# A Nanobody Against a RelE/ParE Family Toxin

A phenylalanine projects from one helix of a type II toxin-antitoxin system RelE/ParE family toxin from the Rhizobium/Agrobacterium group. Around it, charged and nonpolar side chains form the site addressed here by a nanobody. All structures and outcomes are computational predictions, untested by experiment.

Target: MGKTADLPAKSTGNPSSTICAAAFKPVGEYRLRPAAEQDLREIWAYGTQRWSHEQAERYLNLLFDKFEEIAAFPDSGEDVSWIKRDYRRRRVGVHMIFYRKLDLAIIDIIRVLHERMDVERQLD

Starting nanobody: EVQLVESGGGLVQAGGSLRLFCAASGFTVSDYVMAWLRQAPGKRREWVALIFPTGIILYADSVKDRFTISRDNAKNTVSLQMNSLKPEDTAIYFCARPGSAAGRLWGQGTQVTVSS

Modelled complex:
């Protein structure tokens, strides 16, 4: 099932939101686990085979935009601690982003799994 | 202060080669996803190549087998080797780090012009 061609590819604007003028910015980074990097590689490979390259690029940008949004609002995802302690998930398109807070300022992106996958077999 | 500075752009004949450089300061490039993007006149900005901390690399299909992204961790730089250049590769090229709530960190861009 293809995604609509009307999704804009968008990079978020550059004005940094500075809450505190301290030399330390404690909120808003994400890191990808190696398995999540491989998930993105597989999503790209699938998308370029099934969609136009333009649509696959837009979808990849949508995923990165969502990672940035999660880093800004770490508690916005659904708590899925019944699967694994401290895990949360957030939908984007036909995928679910699984993540946890690594510390006060860093989000650990664990996996990006298709919504139909058996998540218990896929998660550490 | 985190910063990205691109260099290496210029005018080149079709079929030629050019190497772009991105110097990063304030963070270690090997800890982050790093990207090259480009924007041609009148077009949306599009990604070109990504390199992940593990060394996984993705290319846009239009540049696959012609462009090579790499990084030099000792110099804290990311490079884009561009071979077999075509007029449609003409664009401003940007180095970027996705990965923060403040959005993607960008450089100023470097112009690449490919003449036929």

Numbering runs sequentially along each chain, without an antibody scheme. Initially, the nanobody's Val33, Leu50 and Pro98 meet the target's Phe64, its CDR2 loop lies along the helix bearing Glu37, Arg41 and Trp44, and its Arg104 pairs with the target's Asp65. Every mutation is in the nanobody, and each mutant is compared with its parent, the best design so far.

## Glycine 99 to aspartate

Changing glycine 99 to aspartate is predicted to destabilize binding severely. In CDR3, Gly99 grazes the target's Tyr30 and Glu68, whereas the mutant has no reliable placement. Added bulk, or a negative charge near Glu68, could be responsible.

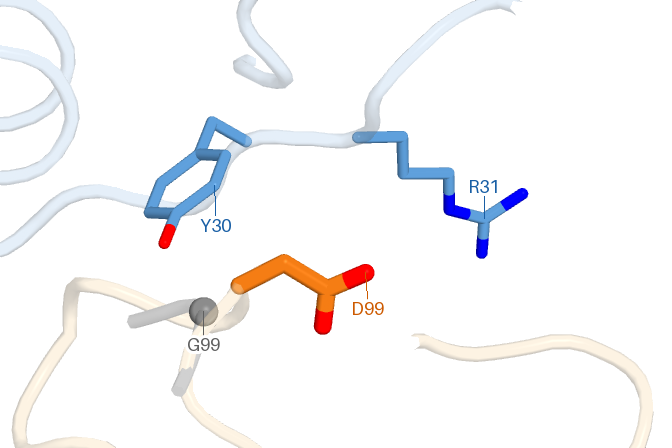
Glycine 99 to aspartate near the target's Tyr30 and Arg31, with the old side chain gray, the new one orange and target residues blue. Throughout, dashed lines are the polar contacts of just the one model drawn; only those that persist from model to model count as bonds in the text.

## Threonine 54 to valine, glycine 103 to threonine

Together these mutations greatly weaken predicted affinity. Thr54, in CDR2, contacts the target's Pro34 and hydrogen bonds to Glu37 through both backbone and side chain, while Gly103, in CDR3, brushes Glu68. No dependable complex emerges. Valine keeps threonine's shape but lacks its hydroxyl, a plausible cost that cannot be separated from the change at 103.

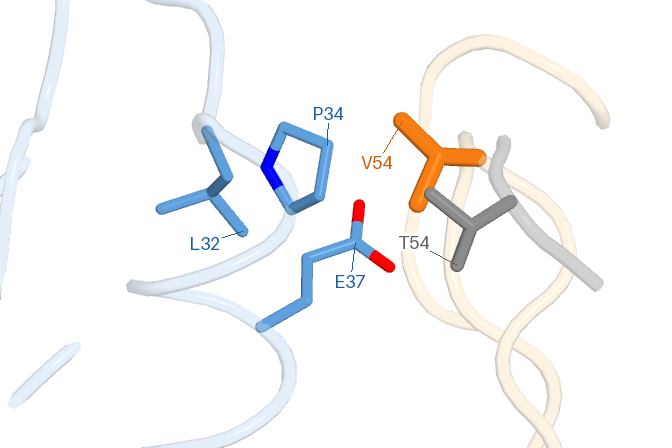
Threonine 54 to valine, with the target's Leu32, Pro34 and Glu37.

## Proline 53 to tyrosine, glycine 99 to valine

The computed verdict on this pair is a large loss. The nanobody's Pro53 only skims the target's Glu37, and the mutant's position is uncertain. Valine might crowd the space at 99 without any charge, or removing proline might reshape CDR2.

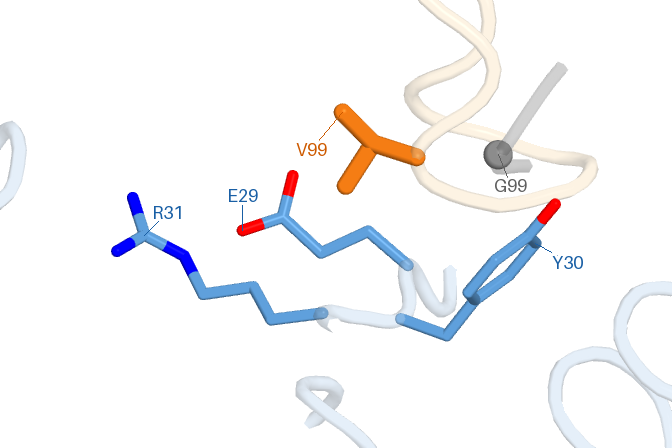
Glycine 99 to valine, with the target's Glu29, Tyr30 and Arg31.

## Threonine 54 to isoleucine, glycine 99 to leucine

This combination is strongly destabilizing in the model, which cannot place it with confidence. Isoleucine offers no hydroxyl to the target's Glu37, and leucine puts a large side chain where glycine has none. Either might suffice.

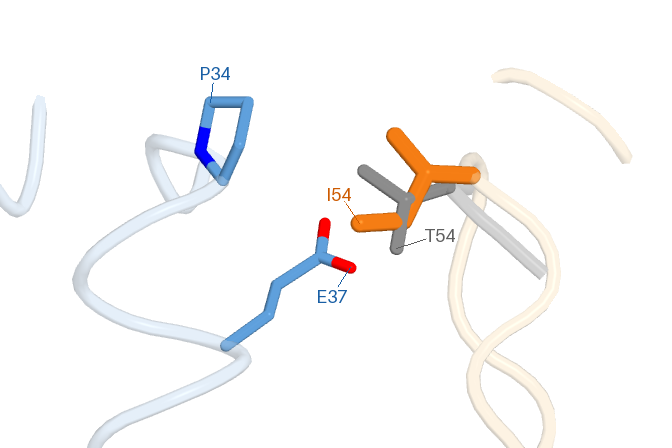
Threonine 54 to isoleucine, laid onto the parent's pose, with the target's Pro34 and Glu37.

## Phenylalanine 52 to tyrosine

Phenylalanine 52 to tyrosine sharply lowers expected affinity. The parent's CDR2 ring nestles against the target's Leu32, Glu37 and Leu40, but the mutant finds no convincing fit. Only a hydroxyl is added, suggesting that this largely nonpolar patch has no room or partner for it.

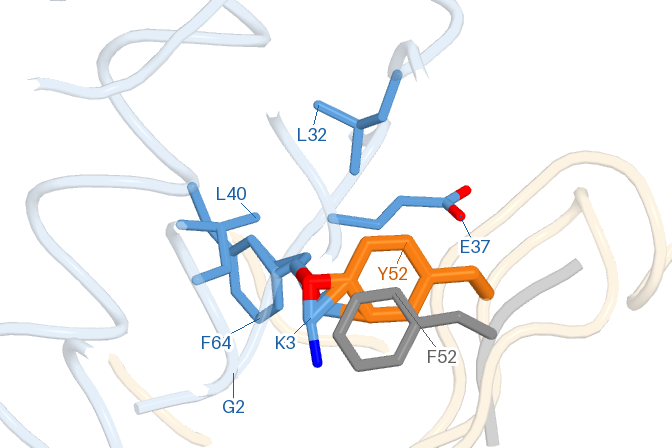
Phenylalanine 52 to tyrosine, with target residues including Leu32, Glu37, Leu40 and Phe64.

## Serine 100 to phenylalanine

The predicted result of serine 100 to phenylalanine is neutral. In CDR3, Ser100 lightly touches the target's Tyr30 and Glu68. The nanobody shifts, and Phe100 hydrogen bonds to Asp65 through its backbone. The ring seems tolerated without adding useful contact, and the parent stays.

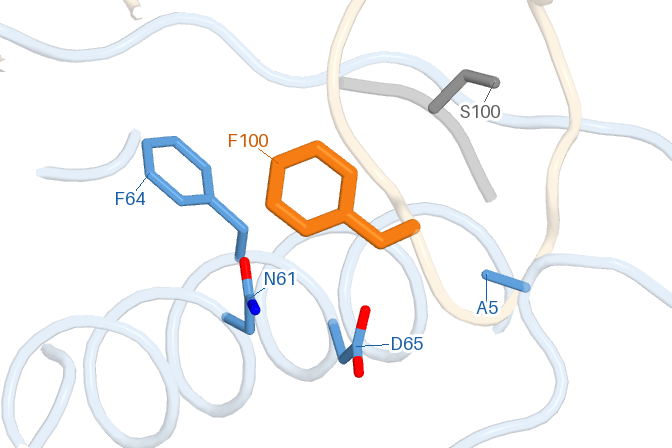
Serine 100 to phenylalanine, with the parent laid onto the new pose, near the target's Asn61, Phe64 and Asp65.

## Threonine 54 to asparagine, tyrosine 59 to threonine

These two CDR2 mutations heavily destabilize the modelled complex, leaving no trustworthy pose. Asparagine is polar but may not reproduce threonine's bonding geometry with the target's Glu37. The parent's Tyr59 bonds to the target's Trp44 through its backbone, so any cost there may be indirect.

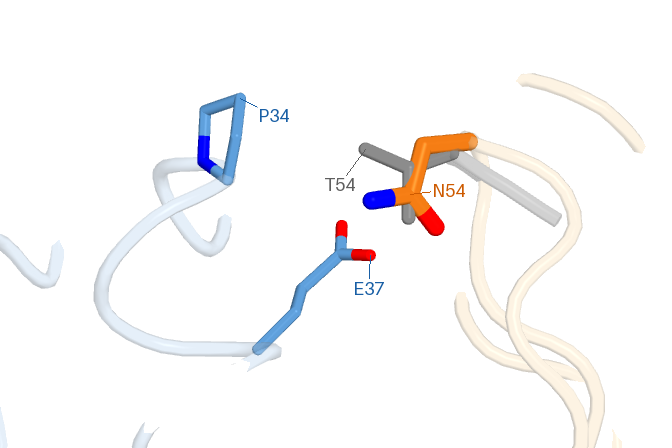
Threonine 54 to asparagine, laid onto the parent's pose, with the target's Pro34 and Glu37.

## Serine 100 to threonine, alanine 102 to arginine

This CDR3 pair improves predicted affinity and becomes the parent. Thr100 remains peripheral, brushing the target's Gly28 and Glu68. Where Ala102 only grazes Gly13, Arg102 rests against Val27, plausibly using the nonpolar stretch of its long side chain. Neither mutation is tested alone.

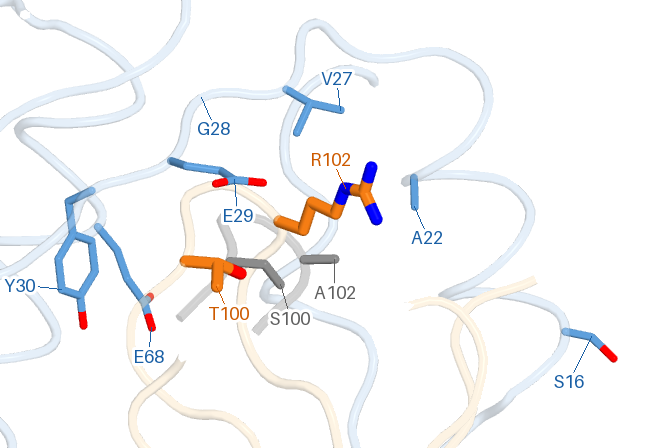
Alanine 102 to arginine and serine 100 to threonine, with target residues including Val27, Gly28 and Glu68.

## Threonine 54 to serine, leucine 58 to isoleucine

The computed verdict is a gain, and both mutations are carried forward. Ser54 keeps both hydrogen bonds to the target's Glu37 while giving up contact with Pro34. Ile58, like leucine, lies against the target's Arg41 and Trp44.

The nanobody also resettles. Its framework Arg44 now touches the target's Glu54 and forms a salt bridge with Glu57, and its Gly99 backbone bonds to the target's Asn61. The benefit may come from this repositioning, to which either mutation could contribute.

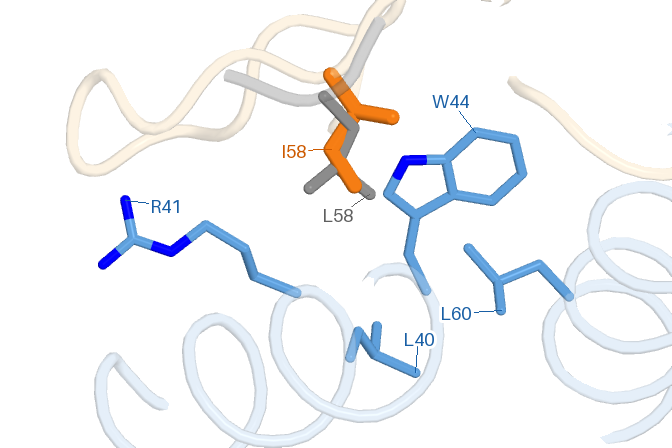
Leucine 58 to isoleucine, with the target's Leu40, Arg41, Trp44 and Leu60.

## Serine 54 to isoleucine, arginine 97 to leucine

This pair is predicted to be highly destabilizing, and no reliable arrangement results. It removes two polar groups at once: the hydroxyl that bonds to the target's Glu37, and the CDR3 charge that forms a salt bridge with Glu29. Nonpolar replacements can satisfy neither carboxylate.

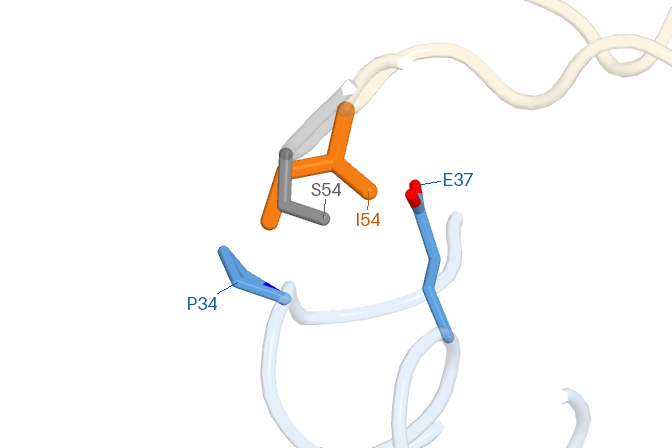
Serine 54 to isoleucine, with the target's Pro34 and Glu37.

## Phenylalanine 52 to leucine, threonine 100 to serine

Modelled affinity falls steeply with these mutations. In this parent, Phe52 reaches the target's Phe64 as well as Leu32, Glu37 and Leu40, while Thr100 contacts the target's Asn61 and bonds to Asp65. The mutant's placement is uncertain. Serine retains a hydroxyl, so the likelier explanation is that leucine cannot fill the ring's space.

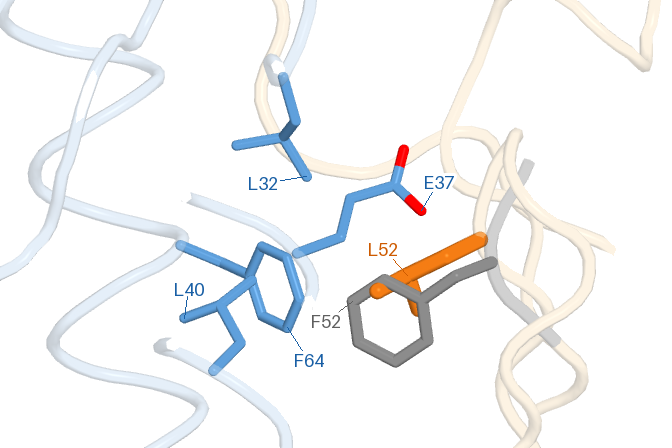
Phenylalanine 52 to leucine, with the target's Leu32, Glu37, Leu40 and Phe64.

## Serine 54 to lysine, tyrosine 59 to lysine

The two lysines bring a large predicted loss, with no credible complex. Lysine might seem to suit the target's Glu37, but it is probably too long to replace serine's close hydrogen bond. The nanobody's Tyr59 now only skims the target's Trp44, and its share is unknown.

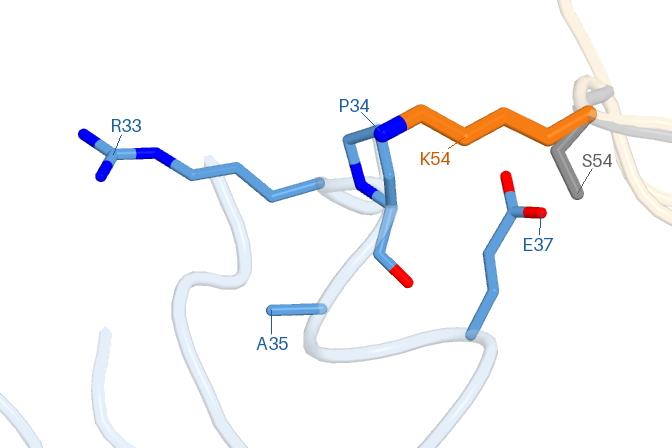
Serine 54 to lysine, laid onto the parent's pose, with the target's Arg33, Pro34, Ala35 and Glu37.

## Proline 98 to aspartate, glycine 99 to alanine

This CDR3 pair markedly destabilizes binding in the model. Asp98 gives up proline's contact with the target's Phe64 and sits near Glu68, where like charges probably repel. Ala99 loses glycine's backbone bond to the target's Asn61, merely grazing it and Phe64.

As the nanobody shifts, its Thr100 gains contact with Phe64 but loses its contact with Asn61 and its backbone bond to Asp65. Its Arg44 also loses the salt bridge to the target's Glu57.

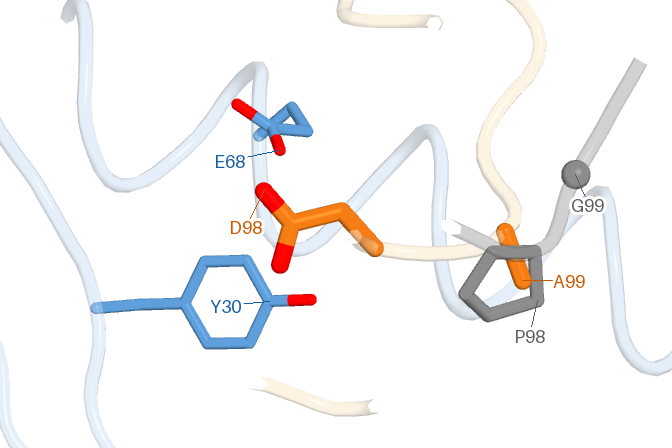
Proline 98 to aspartate and glycine 99 to alanine, with the parent laid onto the new pose, near the target's Tyr30 and Glu68.

## Isoleucine 58 to tryptophan

Isoleucine 58 to tryptophan greatly reduces expected affinity, and the nanobody can no longer be placed confidently. Leucine and isoleucine both fit against the target's Arg41 and Trp44, so the broad indole is probably too bulky.

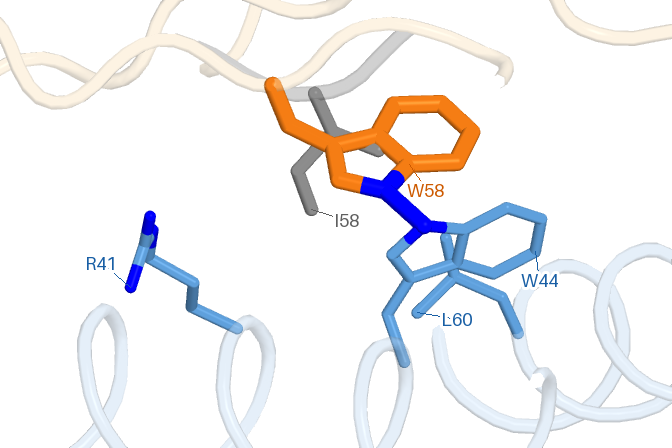
Isoleucine 58 to tryptophan, with the target's Arg41, Trp44 and Leu60.

## Proline 98 to tyrosine

The computed verdict on proline 98 to tyrosine is a large gain, and this mutant becomes the parent. Tyr98 keeps the contact with the target's Phe64, now with an aromatic ring, and the pose shifts. The nanobody's Gly99 bonds to the target's Tyr30, including backbone to backbone, and Thr100 settles against Glu29. They relinquish their contacts with the target's Asn61 and the backbone bond to Asp65.

Tyrosine may cover Phe64 better, and removing proline's constraint may let CDR3 align with the target's strand.

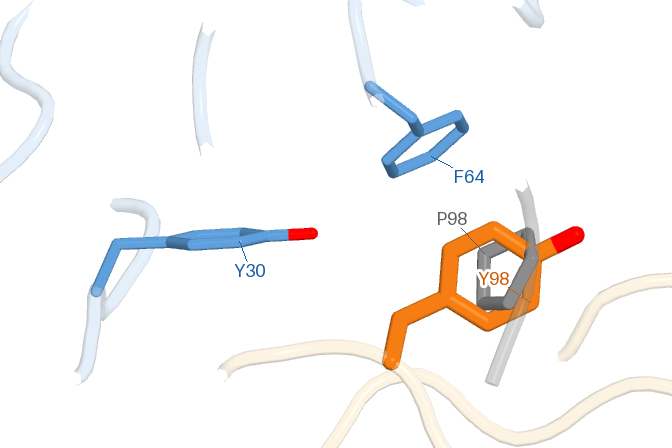
Proline 98 to tyrosine, with the parent laid onto the new pose, beside the target's Tyr30 and Phe64.

## Arginine 102 to lysine, glycine 103 to serine

This pair is neutral for predicted binding and is not retained. Arg102 lies against the target's Val27 and Gly103 brushes Glu68, but neither replacement makes a lasting contact. These peripheral interactions appear dispensable in this parent.

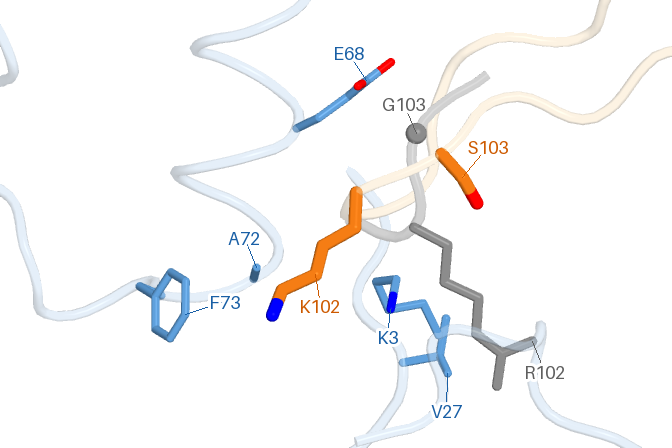
Arginine 102 to lysine and glycine 103 to serine, with target residues including Val27, Glu68 and Ala72.

## Aspartate 31 to leucine

Aspartate 31 to leucine leaves modelled affinity about the same, so the parent stays. In CDR1, Asp31 only skims the target's Arg31, and leucine makes no consistent contact. The opposite charges apparently meet too loosely to matter.

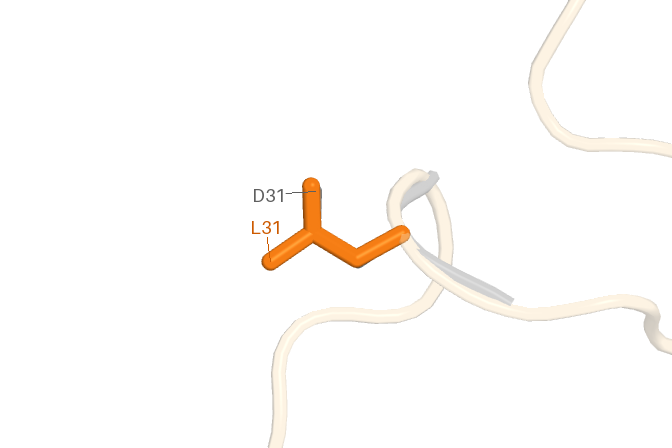
Aspartate 31 to leucine, with no target residue close enough to be drawn.

## Phenylalanine 52 to histidine, glycine 103 to asparagine

The predicted result is a severe loss, with no dependable pose. Histidine offers a smaller, more polar ring to the target's Leu32, Leu40 and Phe64, probably a poor match. Asparagine at 103, near Glu68, may contribute too.

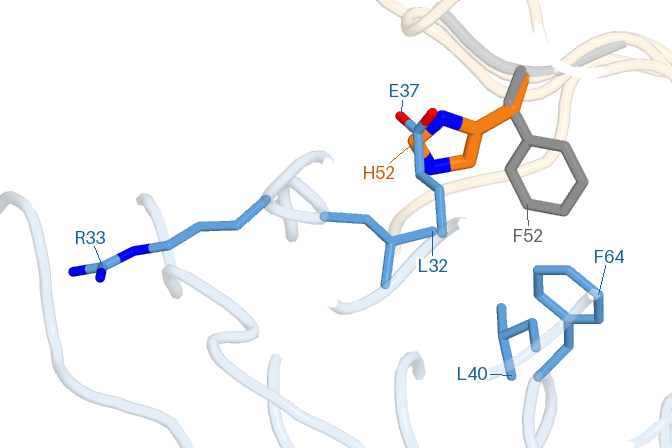
Phenylalanine 52 to histidine, laid onto the parent's pose, with target residues including Leu32, Leu40 and Phe64.

## Isoleucine 57 to valine

Isoleucine 57 to valine is computed to be neutral and is not kept. Either CDR2 side chain only grazes the target's Arg41. The salt bridge from the nanobody's Arg44 to the target's Glu54 disappears, which the local contacts do not explain.

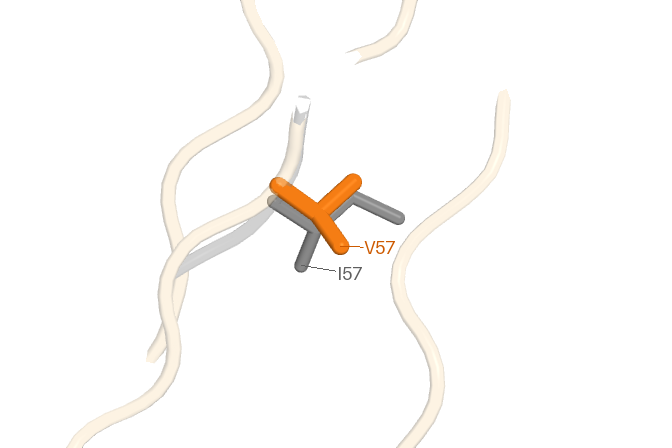
Isoleucine 57 to valine, with no target residue near enough to be drawn.

## The resulting design

The best design carries threonine 54 to serine, leucine 58 to isoleucine, proline 98 to tyrosine, serine 100 to threonine and alanine 102 to arginine. It is predicted to bind far better than the start, with a confidently modelled interface.

Final nanobody: EVQLVESGGGLVQAGGSLRLFCAASGFTVSDYVMAWLRQAPGKRREWVALIFPSGIIIYADSVKDRFTISRDNAKNTVSLQMNSLKPEDTAIYFCARYGTARGRLWGQGTQVTVSS

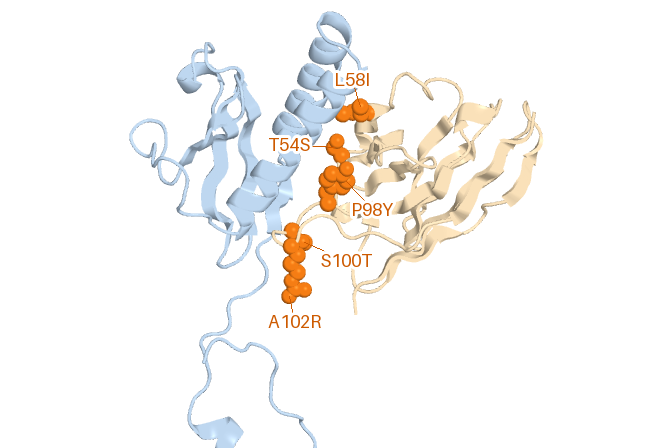
The final complex, with the target pale blue, the nanobody pale orange and the side chains that differ from the start as orange spheres.

## What this target wants

The predictions favor a nonpolar and aromatic cluster around the target's Phe64, made from the nanobody's Val33, Leu50, Phe52 and Tyr98. Along CDR2, they favor a small hydroxyl side chain at 54 for the target's Glu37, and a moderate aliphatic one at 58 against its Arg41 and Trp44.

In CDR3, they favor glycine at 99, letting the backbone pair with the target's Tyr30 while Ala101 pairs with Gly28. The nanobody's Arg104 complements the target's Asp65 and Glu68, although it is never varied. Positions 31, 57 and 102 look more forgiving.

The predictions argue against replacing Phe52 or Gly99, tryptophan at 58, negative charge near the target's Glu68, and nonpolar or longer side chains at 54. The last two cautions rest on mutants with more than one change and are correspondingly less certain.